# Substitutions in a minibinder against a DUF1993 protein

The target is a DUF1993 domain-containing protein from leotiomyceta.

Target sequence: MSGISLYDVSVPVFTRGVESLKAILTKAEEHAASEGISADSYVGERLTESMLPLSFQVQVVSNTVKKFVWRVTGVEIEAWEDNETTMEQLKARLQKTLDLLASADAKAFQGKEETVVELQMGKQGSRNLPAKDYLLKYAIPNFFFHVQTAYCILRAKGVPLGKTDYLAAHLVGTQ

Starting binder: GVEIDKNIKNLDEAMDDFAKKLKEEFPDLVDPEEFKKDIKKELDKVMPNDIYDDDEEMSAFKFLAQEKAKKYKEKQEKKK

Predicted structure:
């Protein structure tokens, strides 16, 4: 009688997304090496002046996961400094995020679908949502917004990224 | 360097705290009210719609605040 749990549509989805982003950064490093340039030159790159750079995009990806786990399960997670200046540091941050997701206990998500989460919206105040709505209406769209922004920054810099680089981790078991 | 108090969850309080610390570090370069005005303007530029999670807005503020602190440090060092 098992259905789809909150865990099933969150932790594995974020895990595959973070794996995808980590692979994208690795491909950027390989490209930089083939061009004789430092991959660290990508860390401060932006799509446009009014959008924040690659490092910010990666930091928000991980912070979205951290906040989701904390808001749904109540498990305290130490603060991470948002101070990366190298690709190696950004990849290390993504590995910490994968480790966090791997440590997430599926039992802590059981019965949490309707648990109220408070989403603070800055000047708009706060909004109370069931955890399922927080996940599906905010956390997942926001996570992938920043994954895609990072993808686009690197592709715009000439890294030979395609849809396969984004989707391969999501197609686990068809590799 | 100037650090944002990680226990402050309210953006306005975080701005006030950071502006105060920035004035203490760079007393000849920083007007706290001008700093807060400028960073609110910058936040509007990078987050052009008013509907967003406090966490993301706080993250953007932290990023912009550190960029400004770096620029003040560079200005102070360029004075001979």
């Amino acid at each position: 009688m098992s259905g789809i749990s909150l865990y099933d549509v969150s932790v594995p989805v974020f895990t595959r997304g973070v794996e995808s982003l980590k692979a994208i950064l690795t491909k950027a490093e390989e490209h930089a090496a083939s061009e004789g340039i430092s991959a660290d030159s990508y860390v401060g790159e932006r799509l446009t002046e009014s959008m924040l750079p690659l490092s910010f995009q990666v930091q928000v990806v991980s912070n979205t996961v951290k906040k989701f786990v904390w808001r749904v399960t109540g498990v305290e997670i130490e603060a991470w400094e948002d101070n990366e200046t190298t690709m190696e540091q950004l990849k290390a941050r993504l590995q910490k995020t994968l480790d966090l997701l791997a440590s997430a206990d599926a039992k802590a998500f059981q019965g949490k679908e309707e648990t109220v989460v408070e989403l603070q919206m800055g000047k708009q105040g706060s909004r109370n949502l069931p955890a399922k709505d927080y996940l599906l209406k905010y956390a997942i769209p926001n996570f992938f917004f920043h994954v895609q922004t990072a993808y686009c920054i690197l592709r715009a810099k000439g890294v030979p990224l395609g849809k396969t680089d984004y989707l391969a981790a999501h197609l686990v078991g068809t590799q | 360097g100037v650090e944002i108090d990680k226990n402050i969850k309210n953006l306005d309080e975080a701005m006030d705290d950071f502006a105060k610390k920035l004035k203490e570090e760079f007393p000849d370069l920083v007007d706290p009210e001008e700093f807060k005005k400028d960073i609110k303007k910058e936040l509007d530029k990078v987050m052009p719609n008013d509907i967003y999670d406090d966490d993301e807005e706080m993250s953007a503020f932290k990023f912009l605040a550190q960029e400004k602190a770096k620029k003040y440090k560079e200005k102070q060092e360029k004075k001979k």

Every structure and effect here comes from comparing computer predictions of the interface, not from measurement.

Mutant 1. What do Asp54→His and Glu57→Val, both in helix 3, do to the starting binder? Prediction: The modelled interaction stays about the same, and the starting design remains the current lead. His54 loses the aspartate's hydrogen bond to the backbone of target Gly122, but keeps the packing and the backbone-to-backbone hydrogen bond with target Gln120, a bond that needs no particular side chain. Glu57 only grazes the target, so there is probably little to lose there.

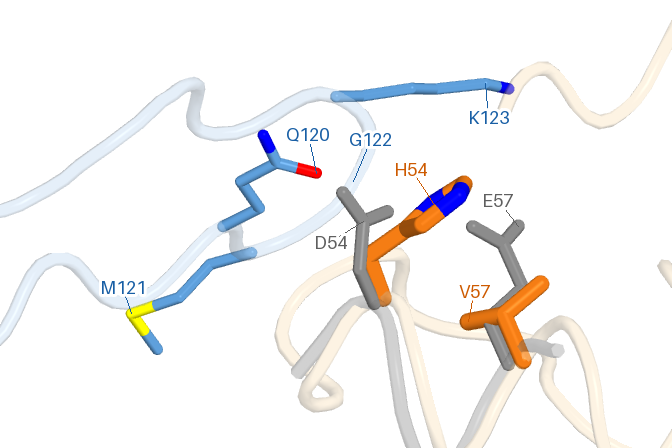
Asp54→His and Glu57→Val near target residues Gln120 to Lys123, with old side chains in gray, new ones in orange and the target in blue. In every panel, a dashed line is a polar contact in that particular model; a bond that most other predictions lack is treated as absent in the text.

Mutant 2. What if the binder takes Asp54→Ile, with Asp50→His in the loop before helix 3? Prediction: There is no real change in the modelled interaction, and neither substitution is kept. His50 gives up a faint contact with target Gln124. Ile54 rests against target Gln120 and Gly122 with the backbone bond intact, suggesting that position 54 does not need a charge.

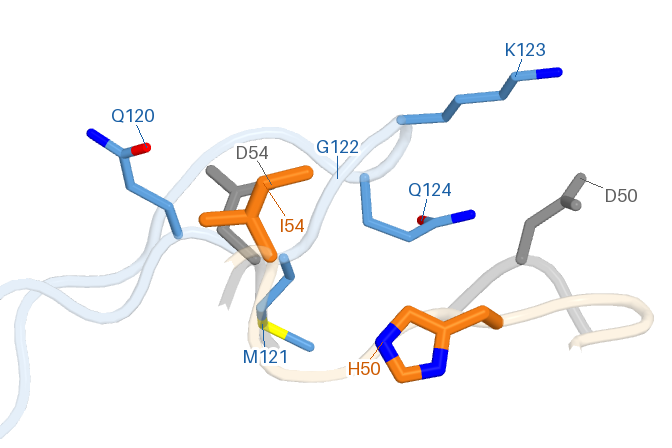
Asp54→Ile and Asp50→His beside target residues Gln120 to Gln124.

Mutant 3. How does the binder respond to Val46→Glu in helix 2, together with Glu57→Asp? Prediction: The modelled interaction gets far weaker, and the pair is dropped. The mutant cannot be placed reliably on the target, so its contacts are unknown. Val46 normally sits against target Ser50 and Leu52, and a carboxylate would be costly to bury beside leucine. That seems a likelier cause than shortening the peripheral Glu57, though the two are not tested apart.

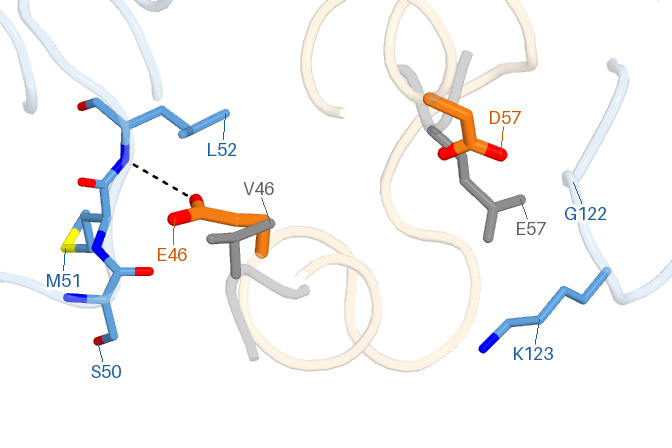
Val46→Glu and Glu57→Asp with target Ser50, Leu52, Gly122 and Lys123.

Mutant 4. What follows from the binder substitutions Asp50→Gln and Asp54→Glu? Prediction: The modelled interaction holds level, so the current lead stands. Gln50 has no lasting partner on the target. Glu54 lies along target Gln120, Met121 and Gly122 and again keeps the backbone bond to Gln120, so the main chain appears to do the work here.

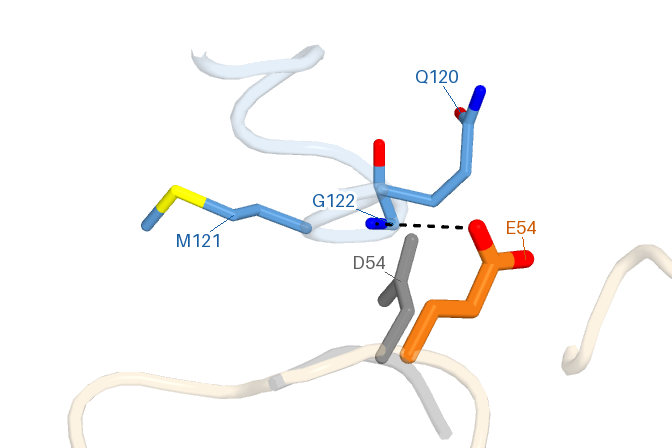
Asp54→Glu beside target Gln120, Met121 and Gly122.

Mutant 5. What happens with Asp50→Gly and Tyr52→Phe in the binder's loop? Prediction: The modelled interaction is essentially unchanged, and neither is carried forward. Before and after, position 50 merely brushes target Gln124, and position 52 skims target Gln120 and Met121. The lost carboxylate and hydroxyl seem to contribute little in this design.

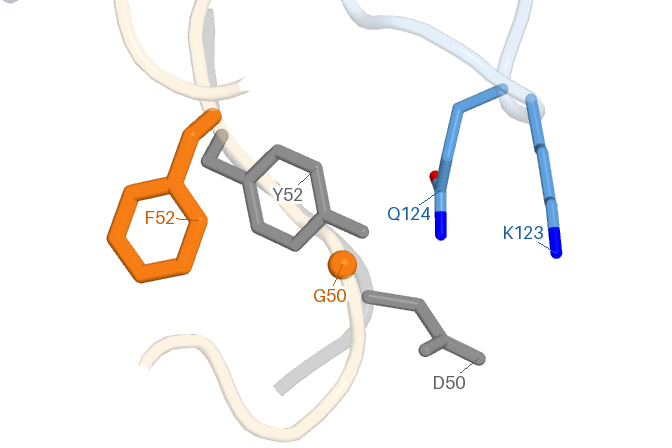
Tyr52→Phe and Asp50→Gly with target Lys123 and Gln124.

Mutant 6. What is the effect of Ile4→Phe, Ile51→Asp and Asp53→Glu, all in binder loops? Prediction: The modelled interaction gets stronger, and this mutant becomes the current lead. Asp53 forms a salt bridge with target Arg71, whereas Glu53, one methylene longer, bridges both Lys67 and Arg71 and still leans on target Leu119 and Tyr138. Position 51 trades packing against target Met121 for a hydrogen bond to Gln124, and position 4 stays off the interface. Elsewhere, binder Met47 and Asp50 gain contacts with target Phe56 and Lys123 respectively, while binder Glu56 loses its hydrogen bond to target His146. The added salt bridge plausibly helps, but no substitution is isolated.

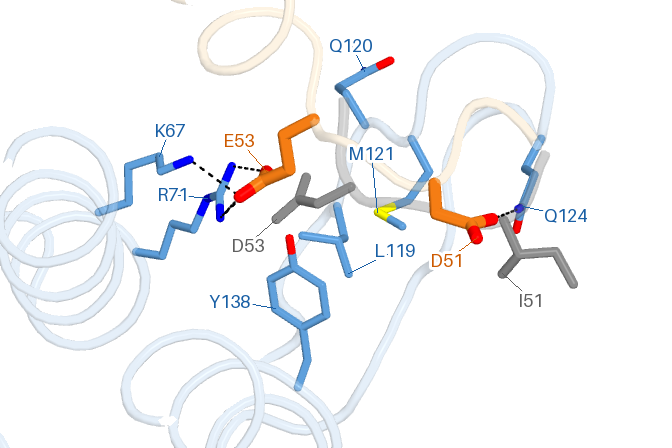
Asp53→Glu and Ile51→Asp among target Lys67, Arg71, Met121, Gln124 and Tyr138.

Mutant 7. How does the current lead fare with Lys45→Leu, Tyr52→Phe and Ala60→Leu? Prediction: A far weaker modelled interaction results, and all three are discarded. No dependable arrangement of the complex emerges. In the lead, Lys45 touches target Ser50 and Ala60 meets target Leu52. Since Tyr52→Phe is tolerated in mutant 5, suspicion falls on crowding at position 60 or on the loss of the lysine.

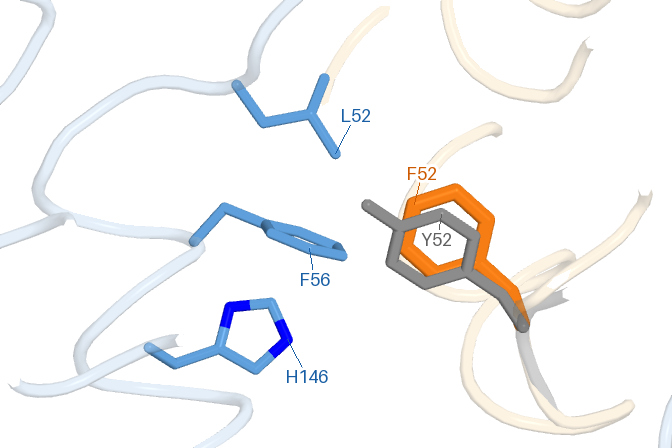
Tyr52→Phe with target Leu52, Phe56 and His146.

Mutant 8. What if the binder receives Ile8→Gly and Glu53→Asp? Prediction: The modelled interaction weakens sharply, so Ile8 and Glu53 stay. Asp53 keeps both salt bridges and gains a hydrogen bond to target Tyr138, but leaves target Leu119. Binder Met47 loses target Phe56, and salt bridges elsewhere are both made and broken. These mixed changes do not explain so large a drop. Position 8 has no steady target contact, but glycine there may loosen the binder's own fold.

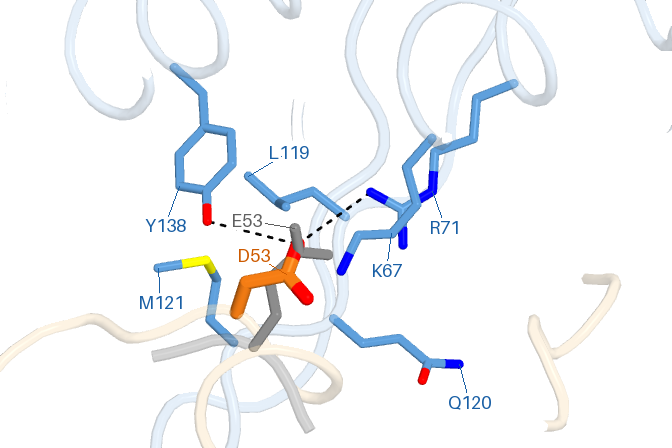
Glu53→Asp among target Lys67, Arg71, Leu119 and Tyr138.

Mutant 9. What comes of Val46→Gln in binder helix 2 and Glu67→Trp in helix 3? Prediction: The modelled interaction gets weaker, and the current lead is retained. Gln46 keeps the valine's contacts and adds hydrogen bonds to the target backbone at Glu49, Met51 and Leu52. Trp67 forfeits the salt bridge to target Arg46 and finds no replacement. Either that loss or the cost of burying a polar amide could outweigh the new bonds.

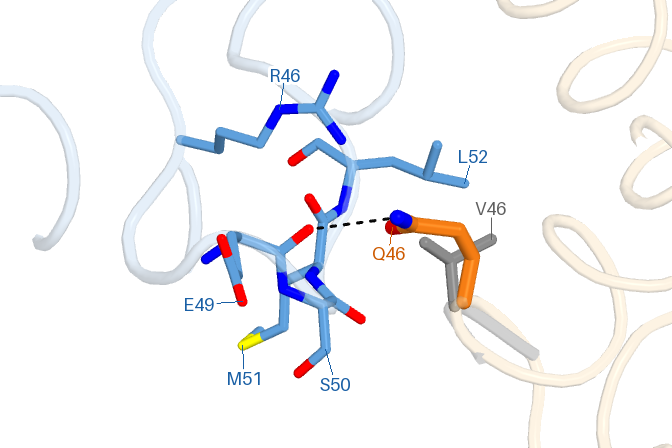
Val46→Gln with target Arg46 and Glu49 to Leu52.

Mutant 10. How do Ser59→Thr and Lys75→Glu, both in binder helix 3, affect the complex? Prediction: They strengthen the modelled interaction, and both enter the current lead. Thr59 preserves the serine's hydrogen bond to target Asp82 and its contact with target Phe56, and also reaches target Gln59. The extra methyl group probably fills a small gap while the hydroxyl keeps its partner. Position 75 makes no steady contact, though an indirect effect of its charge reversal is possible.

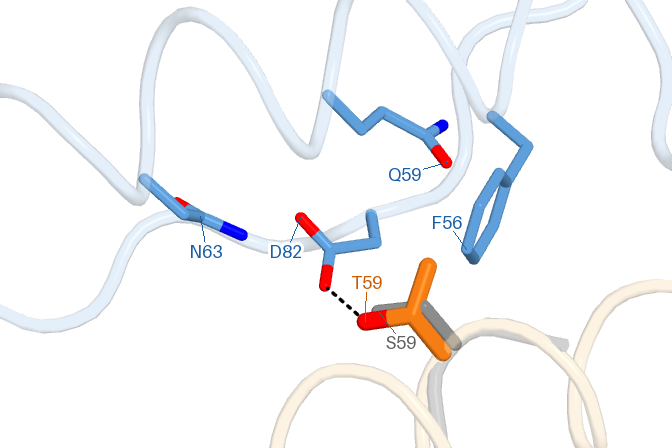
Ser59→Thr among target Phe56, Gln59, Asn63 and Asp82.

Mutant 11. What do Glu3→Lys, near the binder's N-terminus, and Phe63→Val, in helix 3, bring about? Prediction: The modelled interaction grows stronger, making this the current lead. Phe63 lies against target Arg46 and Pro53, while Val63 meets target Pro53 and Phe56. Binder Leu64 now touches target Leu52 and binder Gln66 touches target Asn83, although the loop loses backbone hydrogen bonds to target Gln124. A smaller side chain may let the helix settle closer. Position 3 is off the interface, but its share cannot be separated.

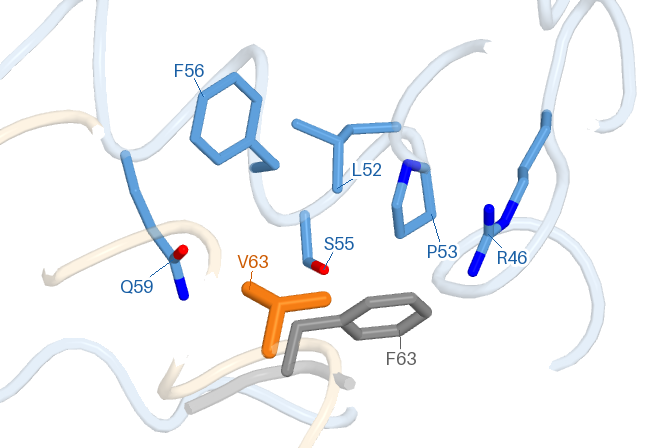
Phe63→Val near target Arg46, Leu52, Pro53 and Phe56.

Mutant 12. What happens when the binder takes two amides, Lys45→Gln and Thr59→Asn? Prediction: The modelled interaction becomes much weaker, and neither is adopted. Gln45 all but lets go of target Glu49 and Ser50, where the lysine rests. Asn59 hydrogen bonds to target Gln59 in place of Asp82, and binder contacts with target Lys123 and Asn83 disappear. The loss could stem from either site.

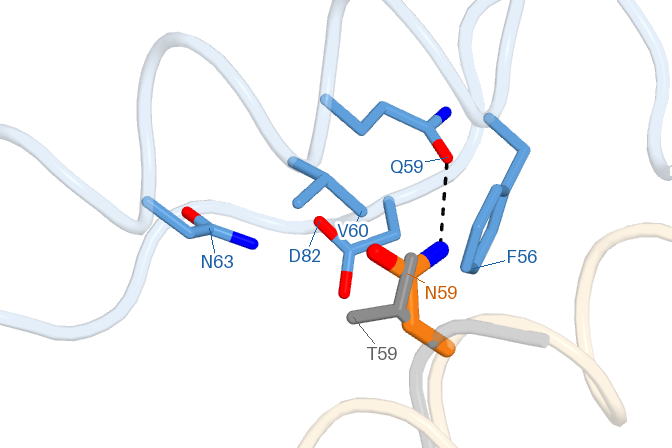
Thr59→Asn among target Phe56, Gln59 and Asp82.

Mutant 13. Where do Lys6→Pro, Asp51→Gly and Gln66→Leu leave the binder? Prediction: The modelled interaction is about as strong as before, and the current lead stays. Position 6 has no steady target contact, and Leu66 meets target Asn83 just as glutamine does. Gly51 loses the hydrogen bond to target Gln124, which suggests that this bond is dispensable.

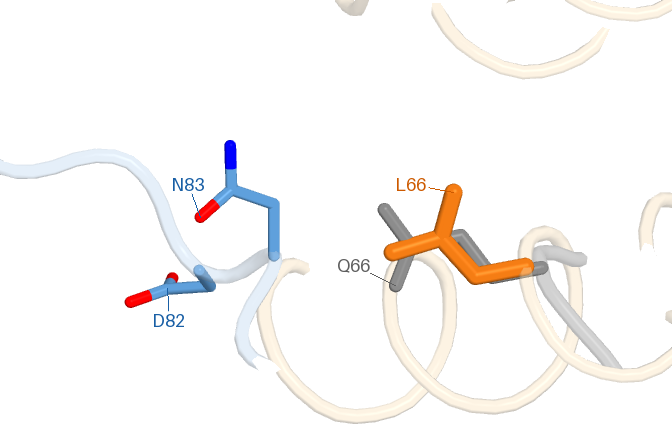
Gln66→Leu beside target Asp82 and Asn83.

Mutant 14. What is the result of Phe4→Leu, Val46→Ile and Thr59→Glu in the binder? Prediction: The modelled interaction is far weaker, so the set is dropped. Position 4 remains off the interface, and Ile46 keeps the valine's partners. Glu59, however, replaces the hydrogen bond to target Asp82 with a negative charge close to that carboxylate. Binder Lys45 also loses target Ser50, and binder Gln66 loses target Asn83. Repulsion is the likeliest cause, though extra bulk at position 46 may contribute.

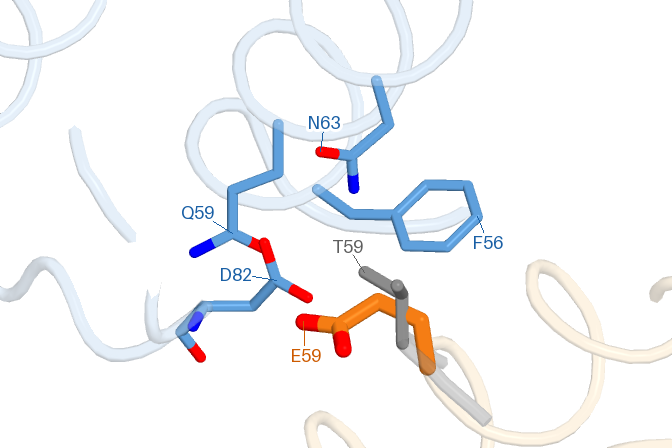
Thr59→Glu with target Phe56, Gln59, Asn63 and Asp82.

Mutant 15. How do Glu56→Ile, Ala60→Arg and Gln66→Val play out along binder helix 3? Prediction: They greatly weaken the modelled interaction, and none is kept. Glu56 forms a salt bridge with target Lys67, hydrogen bonds to target Asn142 and touches target Val60. Ile56 exchanges all this for contact with target Phe56. Arg60 and Val66 keep their predecessors' partners, while the binder's loop loses contacts with target Lys123 and Gln124. The missing polar bonds probably matter, and arginine may be too bulky for the alanine's place.

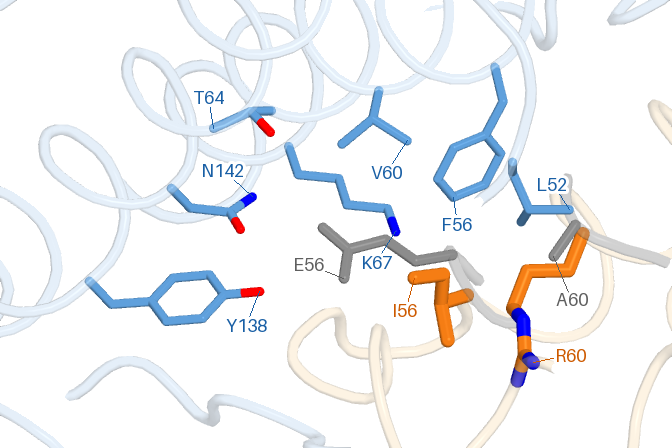
Glu56→Ile and Ala60→Arg among target Leu52, Phe56, Val60, Lys67 and Asn142.

Mutant 16. What if the binder carries Asp51→Ser in the loop and Asp55→Trp in helix 3? Prediction: The modelled interaction hardly moves, leaving the current lead in place. Ser51 loses the hydrogen bond to target Gln124. Trp55 gives up a salt bridge to target Lys67 but spreads over target Val60, Asn63, Thr64 and Lys67. Binder Glu53 also loses its bridge to that lysine, and binder Tyr52 and Glu56 lose some packing. The broad indole contact may offset these losses.

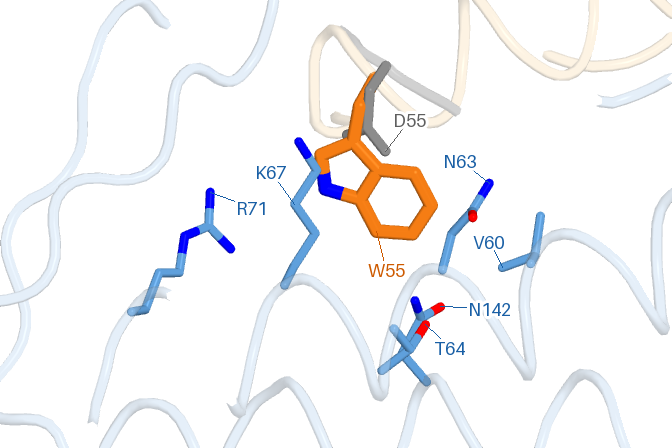
Asp55→Trp against target Val60, Asn63, Thr64 and Lys67.

Mutant 17. What does Asp55→Trp do when paired with Val63→Trp in the same binder helix? Prediction: The modelled interaction gets much weaker, and the pair is rejected. Trp55 makes the same contacts as in mutant 16, which points to Trp63 or to the combination. Trp63 reaches target Arg46 and Leu52 and hydrogen bonds to target Ser55, but loses target Phe56. Binder positions 53, 55 and 56 now all lack their salt bridges to target Lys67. The large ring may shift the helix out of its seat despite the added contacts.

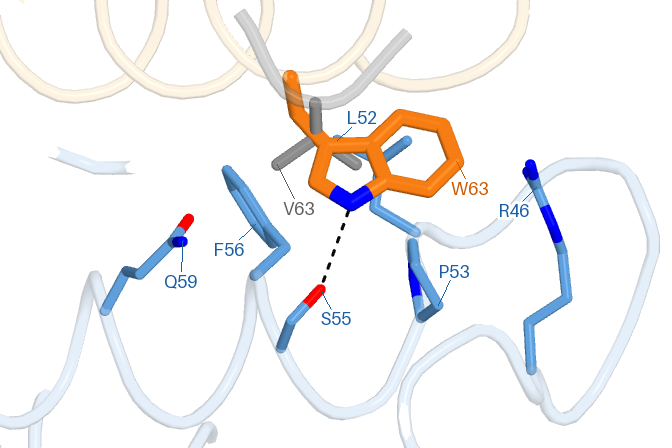
Val63→Trp among target Arg46, Leu52, Pro53, Ser55 and Phe56.

The best design overall is mutant 11, with a confidently predicted interface and a modelled interaction far stronger than that of the starting binder. It carries Glu3→Lys, Ile4→Phe, Ile51→Asp, Asp53→Glu, Ser59→Thr, Phe63→Val and Lys75→Glu.

Final binder: GVKFDKNIKNLDEAMDDFAKKLKEEFPDLVDPEEFKKDIKKELDKVMPNDDYEDDEEMTAFKVLAQEKAKKYKEEQEKKK

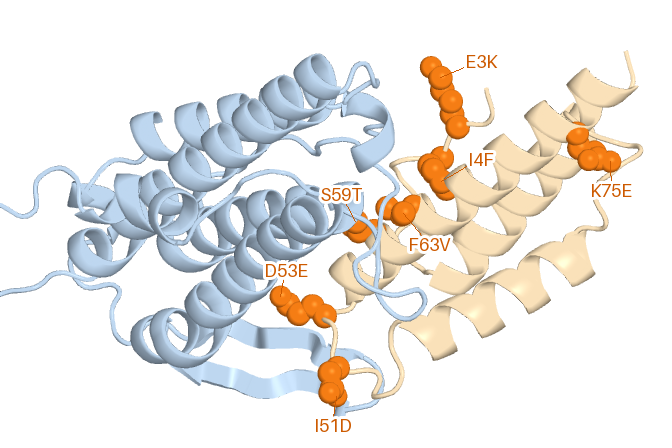
The final complex, with the target in pale blue, the binder in pale orange and the side chains that differ from the start as orange spheres.

What this target wants from a binder has to be inferred from substitutions made in groups. The predictions favor compact nonpolar side chains against target Leu52, Pro53 and Phe56, supplied by binder Val46, Ala60 and Val63, with binder Lys45 alongside at target Glu49 and Ser50. They favor acids facing the target's basic residues: binder Glu53 at Lys67 and Arg71, binder Glu56 at Lys67, and binder Glu67 at Arg46. At binder position 59 they favor a small hydroxyl side chain, threonine in the best design, that can hydrogen bond to target Asp82. Binder position 54 holds target Gln120 through its backbone and accepts varied side chains, and positions 50, 51 and 55 also tolerate change.

The predictions disfavor designs with a charged or polar residue at binder position 46, an amide or acid at 59, a bulky residue at 60 or tryptophan at 63, as well as those that give up binder Lys45, Glu56 or Glu67, or put glycine in place of Ile8.